Designing a minibinder against a DUF523 domain-containing protein

A glutamine in a surface loop of the target lay where two helices of the starting binder converged, within reach of side chains from both. The target was a DUF523 domain-containing protein from Pseudomonadota, and the binder had 73 residues. All structures and binding changes described here were computed predictions, not experimental observations.

Target sequence: MSGHPPILISACLLGQPVRFDGQGKPQQHEVLERWRSLGCLVPLCPEVAGGLGVPRPPAEIQPGASAMDVLQGRAQVKTQSGQDVSDAFRRGAMEAGRLARQLGIQVAVLKARSPSCGHAEVYDGHFHGRLTAGHGLTAAHLIELGVRVFHEGELDAAWQAWRGLGQPGWADDGASAG

Starting binder sequence: WDEFDDYALRIFMRALKKKNPKKFKKFRKIVKKFRRLIKELKKKGDLTPNNEDFRYASIAWQKLIQKFIKFLE

Computed backbone of the complex, before any changes:
Amino acid sequence: MSGHPPILISACLLGQPVRFDGQGKPQQHEVLERWRSLGCLVPLCPEVAGGLGVPRPPAEIQPGASAMDVLQGRAQVKTQSGQDVSDAFRRGAMEAGRLARQLGIQVAVLKARSPSCGHAEVYDGHFHGRLTAGHGLTAAHLIELGVRVFHEGELDAAWQAWRGLGQPGWADDGASAG
Amino acid sequence: WDEFDDYALRIFMRALKKKNPKKFKKFRKIVKKFRRLIKELKKKGDLTPNNEDFRYASIAWQKLIQKFIKFLE
């Protein structure tokens, strides 16, 4: 347990029923079992951490906008009925970033396609199930902080990246700049 | 239920004890309260928590993380 770097993971991937529809998205994978046995998992639901309830209306990033546009106040995350939920998404992303900085988290496994946790693709803001290139707010913020982000389909790669952090010399030859 | 024991609570406590010993004492009480909640919820469900109790525990976990972050600021 002690000496293993912590890893951030979307809580729903461990089965926590915190997705917008009140369900989890539990994953069955040997990598997760290894992390469980090491006691290094930090499960977070950034949308709940930012103050949203369970269940909650689904939300998508405004069409044509990036996660960074939303983080900087230039665009919004909205529900299908038009409710602006951007502040909650920003708060959740910031909480994830603070947690990562404070614990030295350098690898995160985030739920694919989510407007908060998605990396590489997100829904396009039209509520028709179409994907576009981009990140969710939490993924974008963590990437900006230097965290390597993976989704649940990339667990073997996440494990290899995480194991690289645990190598004996990782403390110190000045690799990280504050 | 045992997955809550496998989470990084010890990492949180160690980090906070090092960085803010005053807040560590408060956080230790919060962790104890959380573990008591999980124990009580386990008594209601034998092998697997029902979805509503698991949701409640999950939300309590998110609030515990929020307290941890606040105590480190």

That glutamine was the target's Gln16. The binder's helix 3 ran from this loop, across the target strand from Leu41 to Leu44, to the target helix bearing Glu95, Arg98, Leu99, Gln102 and Leu103. The binder's helix 1 lay alongside, near the target's Arg36 and Cys40. Each trial made several swaps in the binder and was compared with the parent sequence, the best design up to that point.

Trial 1. With R14K/S58I/L72V, predicted affinity fell. Ile58 rested against the target's Pro17 and Val18, whereas Ser58 had met Gln16, and the shorter Val72 only grazed the target's Gln102. Position 14 made little contact as either residue. The binder shifted, and its Ile11 and Phe12 lost the target's Cys40 and Val42, perhaps because a branched side chain at 58 needed more room.

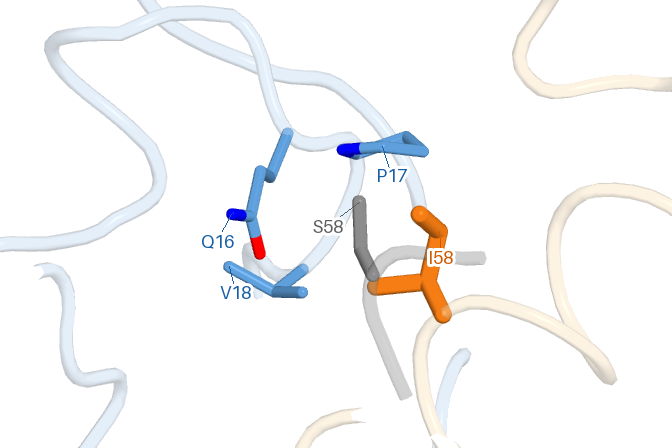
S58I beside the target's Gln16, Pro17 and Val18, with the old side chain gray, the new one orange and target residues blue. In every panel, a dashed line is a polar contact in that particular model; the description keeps to bonds found in a majority of the models.

Trial 2. R14E/K19Y/Q62R/I69F was strongly disfavored by the calculation. No reliable bound arrangement emerged, so only the old contacts offered clues. The binder's Gln62 had nestled against the target's Leu44, Cys45 and Val48, hydrogen bonding to Gln16 and the Cys45 backbone. A long, charged arginine may not have fitted there, though the swaps also replaced Lys19 and Ile69, both in contact with the target helix.

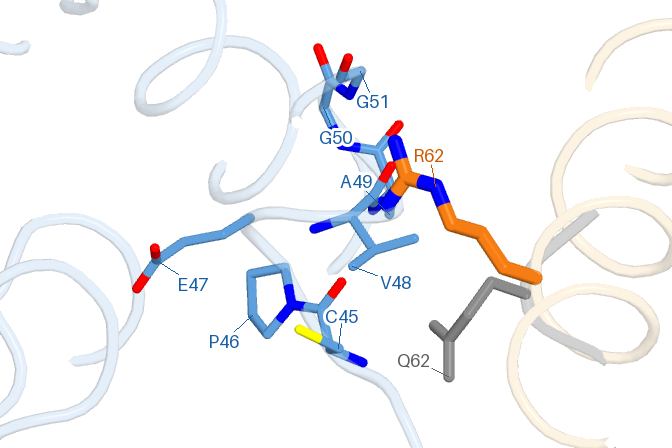
Q62R, laid onto the parent's pose, near the target's Cys45, Val48 and Ala49.

Trial 3. F12Y/Q62F/I69E was computed to be highly unfavorable, and the binder could not be placed with confidence. Phe12 had touched the target's Val42 and Leu103, and Ile69 had covered Leu99 and its neighbors. Both swaps brought polar groups to greasy surfaces, while a phenyl ring at 62 could form no side-chain hydrogen bonds. Any of the three could have been responsible.

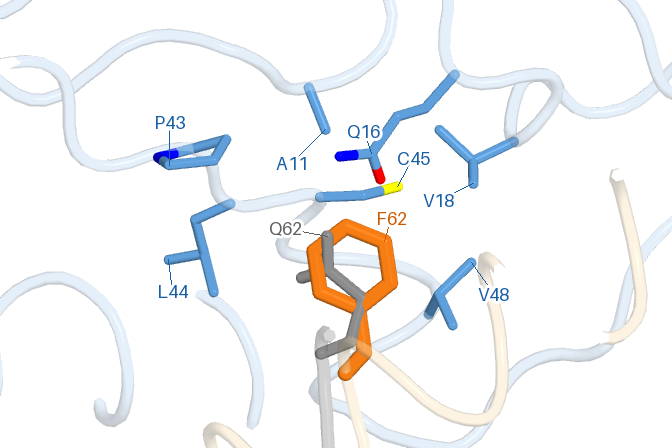
Q62F among the target's Gln16, Leu44, Cys45 and Val48.

Trial 4. R10Y/Q62I/E73D was expected to reduce affinity. Ile62 touched the target's Val48 and Ala49 but gave up the glutamine's hydrogen bonds. The shorter Asp73 hardly reached the target's Arg98, with which Glu73 had formed a salt bridge. New contacts from Tyr10 to the target's Met1, and from Gln66 to its Glu95, apparently did not compensate.

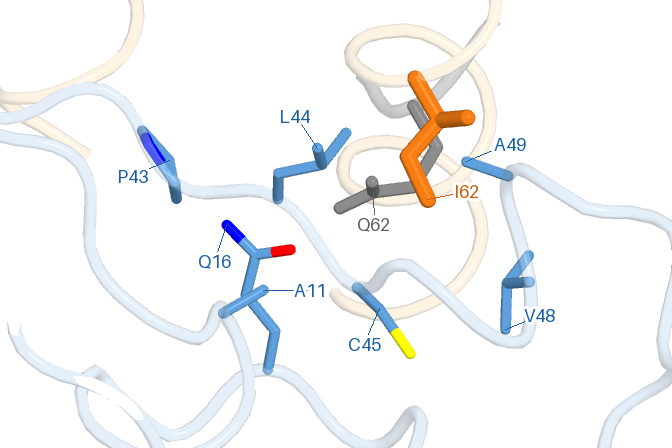
Q62I with the target's Gln16, Cys45, Val48 and Ala49.

Trial 5. I11N/R55H/I65Q was predicted to be very harmful, leaving no dependable model of the complex. Ile11 had lain against the target's Pro6 and Cys40, and Ile65 against Leu44; amides probably suited these nonpolar spots poorly. Histidine also lacked the reach of Arg55, which had hydrogen bonded to the target's backbone at Pro17 and Gly22.

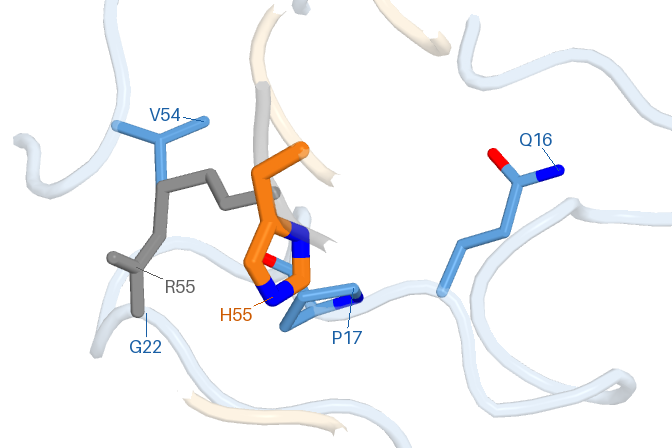
R55H, superposed on the parent's pose, by the target's Pro17, Gly22 and Val54.

Trial 6. Predicted affinity fell steeply with Y7F/A8N/F68G, and the binder's position became uncertain. Phe7 lacked the hydroxyl of Tyr7, which had hydrogen bonded to the target's Gln16. Asn8 added bulk where Ala8 had come close enough for a backbone hydrogen bond with the target's Leu41. Gly68 removed a ring from the target's Leu99 and Leu103 and may also have weakened helix 3.

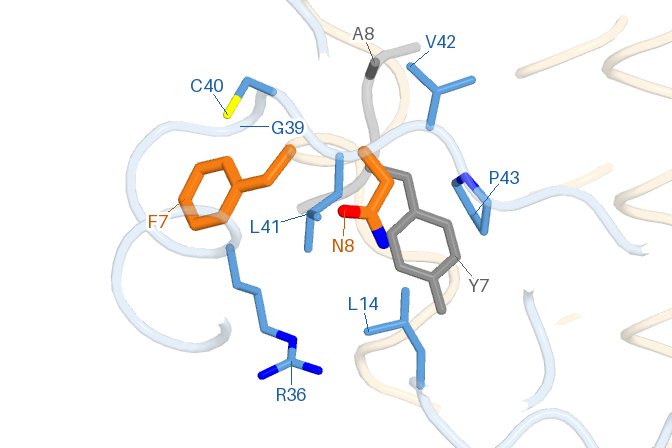
Y7F and A8N near the target's Leu14, Cys40, Leu41 and Pro43.

Trial 7. The calculation heavily disfavored E3W/F12W/S58Y/F68I and gave no trustworthy docking geometry. Glu3 had only brushed the target's Arg36, but the other three positions sat within the interface. Larger rings at 12, by the target's Val42, and at 58, by its Gln16, could have caused crowding, while Ile68 offered the target's leucines less surface.

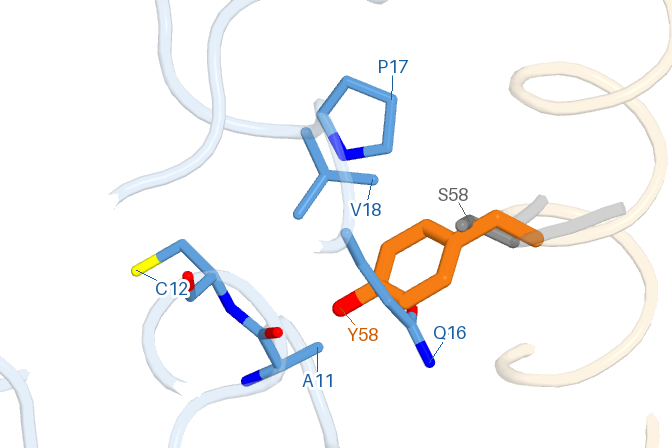
S58Y, placed on the parent's pose, beside the target's Gln16, Pro17 and Val18.

Trial 8. F68L/L72F/E73D was predicted to be harmless but brought no gain, so the parent sequence stayed. Leu68 lost steady contact with the target's Leu99 and Leu103, Phe72 only skimmed Gln102, and Asp73 touched Arg98 without a salt bridge. The binder shifted, losing some helix 1 contacts but bringing its Asp6 to the target's Pro43 and its Tyr7 to Pro6 and Cys40. These gains may have offset the losses.

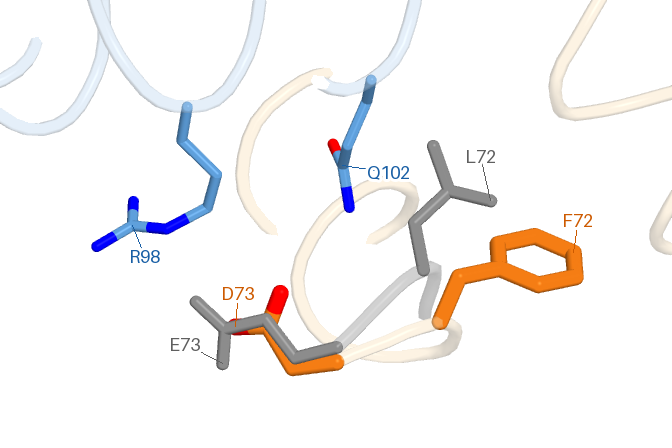
E73D and L72F with the target's Arg98 and Gln102.

Trial 9. K19H/I65R/I69N was expected to reduce affinity sharply, and no credible complex resulted. The isoleucines had covered the target's Leu44 and Leu99, where a charge and an amide would probably have been costly to bury. His19 was also shorter than the lysine that had hydrogen bonded to the target's Gln102.

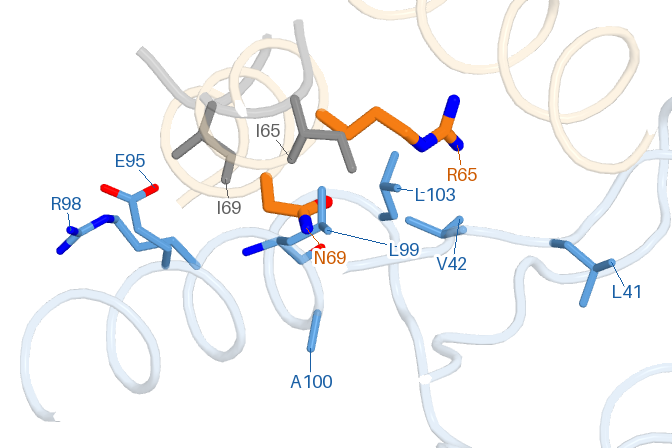
I69N and I65R, overlaid on the parent's pose, near the target's Val42, Glu95, Leu99 and Leu103.

Trial 10. K19L/R55E/Q62F/I65Q was computed to be very unfavorable, with the binding mode unresolved. The swaps removed the groups through which Lys19, Arg55 and Gln62 had hydrogen bonded to the target, reversed the charge at 55, and put an amide beside the target's Leu44. So many simultaneous changes left no single cause identifiable.

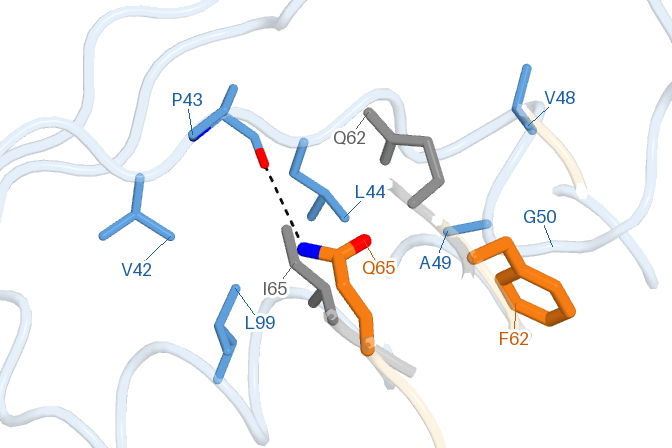
Q62F and I65Q around the target's Leu44, Val48 and Ala49.

Trial 11. For Q62F/I69V/L72H/E73W, predicted affinity fell a long way, and the binder found no well-defined placement. Val69 offered less surface to the target's Leu99, His72 replaced the leucine against Gln102, and Trp73 could not form a salt bridge with Arg98. Phe62 had again accompanied a large loss, suggesting a poor fit beside the target's Cys45, although it was never tested alone.

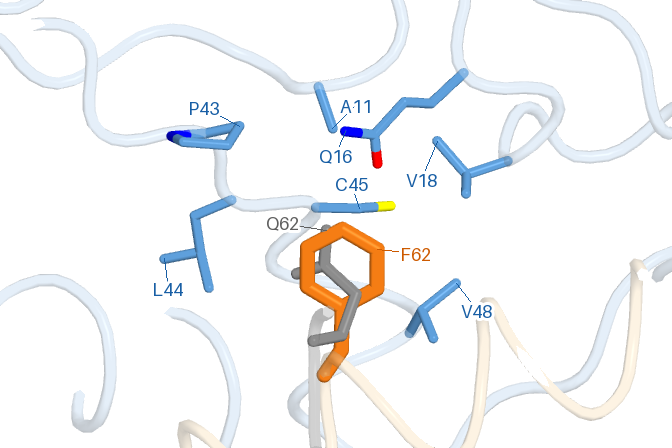
Q62F near the target's Gln16, Pro43, Cys45 and Val48.

Trial 12. With D5F/Q66V/L72M, predicted affinity rose markedly, and this variant became the parent sequence. Asp5 had made no lasting contact, but Phe5 lay against the target's Gln16. The neighboring Phe4 newly engaged the target's Leu14, Arg36 and Leu41. Val66 kept contact with the target's Ala49 without the former hydrogen bond, and Met72 stayed against Gln102, while the binder's Lys19 lost its hydrogen bonds to that residue. The added aromatic packing plausibly outweighed the lost polar contacts, though no swap was isolated.

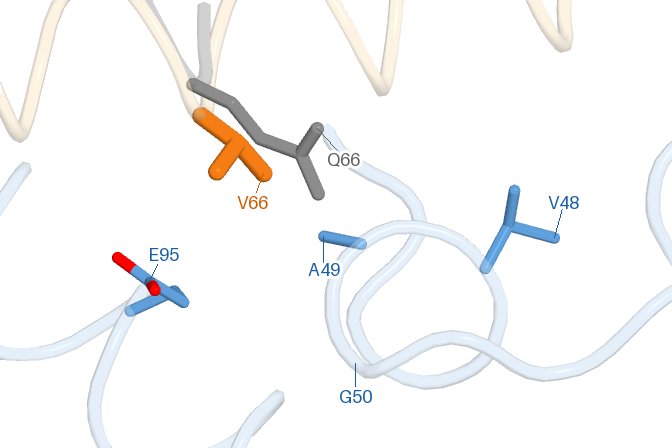
Q66V beside the target's Val48, Ala49 and Glu95.

Trial 13. F12D/K18F/S58N/I69Y was predicted to be severely harmful and yielded no convincing bound structure. Asp12 put a charge where phenylalanine had met the target's Val42 and Leu103. Tyr69 may have been too bulky against the target helix, and Asn58 enlarged the small residue facing Gln16. Lys18 had made no regular contact.

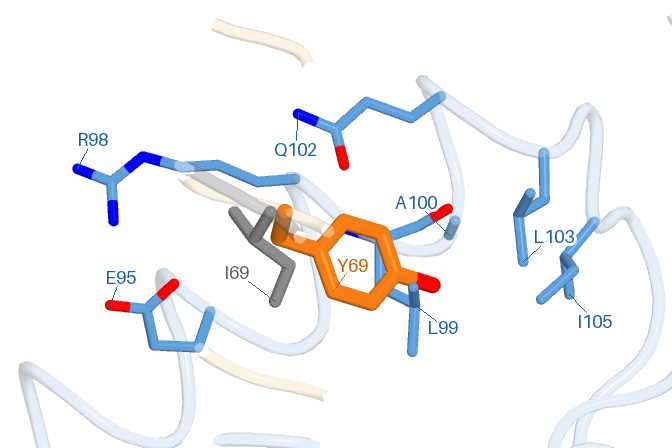
I69Y, set onto the parent's pose, by the target's Glu95, Arg98, Leu99 and Gln102.

Trial 14. F4Y/I11V/F68L/E73D was strongly disfavored by the calculation. Tyr4 gained a hydrogen bond to the target's Arg36 but lost Leu41. Val11 made only glancing contacts where isoleucine had met the target's Cys40 and Leu103, and Leu68 again lost the target's leucines. Asp73 kept the salt bridge and hydrogen bonded to the target's Gln102. Since F68L and E73D had been tolerated in trial 8, the helix 1 swaps were the likelier cause, although the parent sequence had since changed.

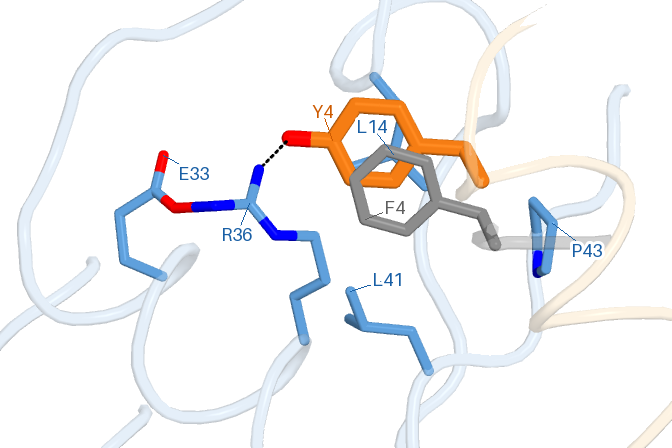
F4Y with the target's Leu14, Arg36 and Leu41.

Trial 15. F54Y/I59V/W61Y/K70R was expected to enhance affinity, and all four swaps were carried forward. Tyr54 retained contact with the target's Gly15, Gln16 and Pro17, and Tyr61 preserved tryptophan's packing and hydrogen bond to the Pro43 backbone. Val59 met the target's Val48, whereas Ile59 had met Val54. Unlike the unengaged lysine, Arg70 formed a salt bridge with the target's Glu95. That bridge may have contributed, despite the like charge of the target's nearby Arg98.

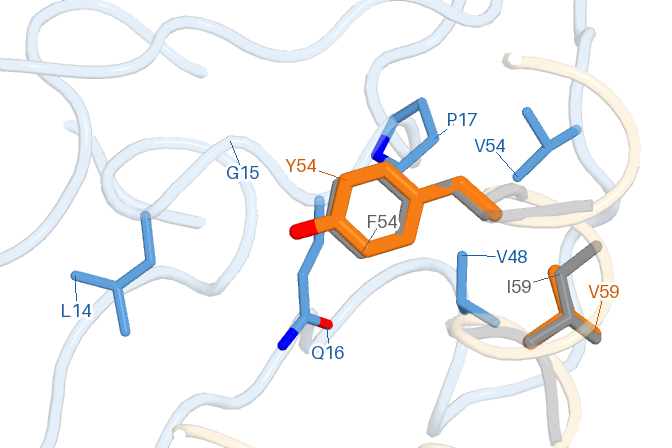
F54Y and I59V near the target's Gly15, Gln16, Pro17, Val48 and Val54.

Trial 16. F5N/I11L/Y54F/R70K was computed to be deeply unfavorable. Asn5 left the target's Gln16, Leu11 kept Leu103 but lost Cys40, and Lys70 gave up the bridge to Glu95. Phe54 made the same contacts as tyrosine. The binder's Phe4 also lost the target's Arg36 and Leu41, and its Glu3 lost a salt bridge to Arg36. Phe54 and Lys70 had both been present in trial 12, so loosening of helix 1 seemed the likelier main cause.

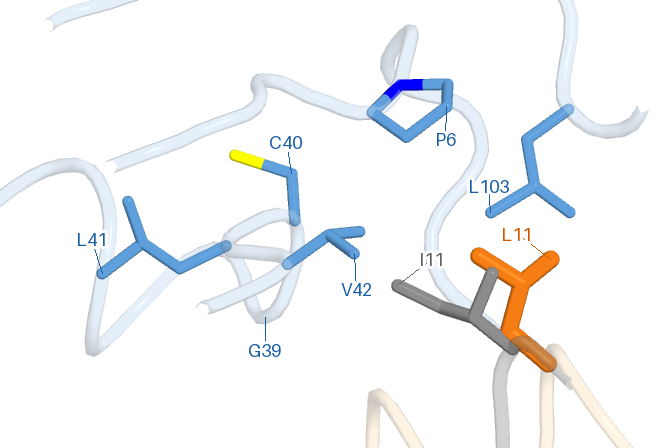
I11L among the target's Cys40, Val42 and Leu103.

Trial 17. Predicted affinity fell with A15K/S58G/Q62N. Lys15 reached the target's Leu103 more fully than alanine had, but Gly58 scarcely met Gln16, and the binder's Tyr54 also lost that contact. Asn62 hydrogen bonded to the target's Gln16 and Cys45 backbone but no longer touched Leu44. Thinner packing, and perhaps the flexibility of glycine in a helix, may have explained the decline.

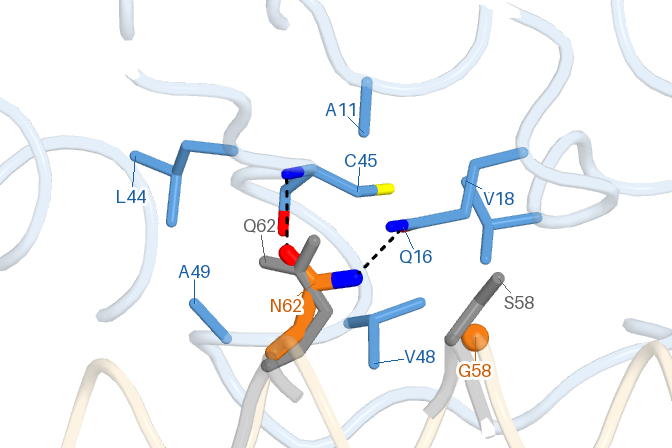
Q62N and S58G with the target's Gln16, Leu44, Cys45 and Val48.

The best design came from trial 15 and carried D5F/F54Y/I59V/W61Y/Q66V/K70R/L72M. Its predicted affinity was far above that of the start, and its interface was modelled with confidence.

Final binder sequence: WDEFFDYALRIFMRALKKKNPKKFKKFRKIVKKFRRLIKELKKKGDLTPNNEDYRYASVAYQKLIVKFIRFME

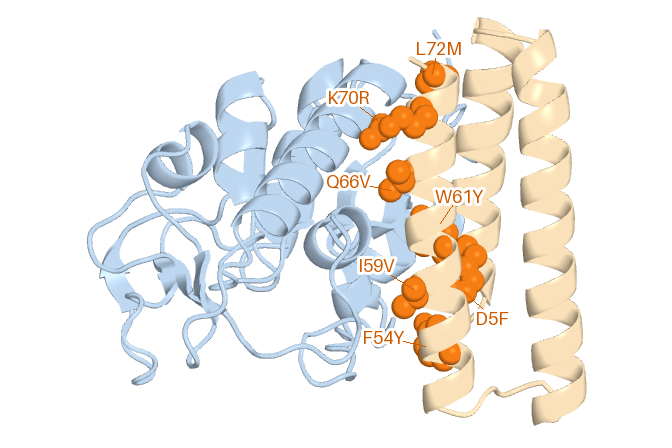
The final complex, with the target pale blue, the binder pale orange and the side chains that differ from the start as orange spheres.

The predictions favored a largely nonpolar interface across both binder helices, though grouped swaps left each individual preference an inference. On helix 1, they favored Phe4 against the target's Leu14, Arg36 and Leu41, Phe5 against Gln16, Ile11 against Cys40 and Leu103, and Phe12 against Val42 and Leu103. On helix 3, they favored Ile65 and Ile69 over the target's Leu44 and Leu99, a small serine at 58, and Gln62, which combined packing with a hydrogen bond to the Cys45 backbone. The best design also had tyrosines at 54 and 61 and Arg55 along the target's Gln16 loop and Pro43, with Val66, Phe68 and Met72 extending the packing. At the rim, the binder's Glu3, Arg70 and Glu73 paired with the target's Arg36, Glu95 and Arg98.

The calculations argued against polar or charged residues at binder positions 11, 12, 65 and 69, and against large side chains at 58 and 62. Even conservative replacements at 11, 12 and 69 appeared only in strongly disfavored variants, so shape probably mattered as well as hydrophobicity. Position 72 was more accommodating, and new hydrogen bonds did not rescue variants that had lost close packing.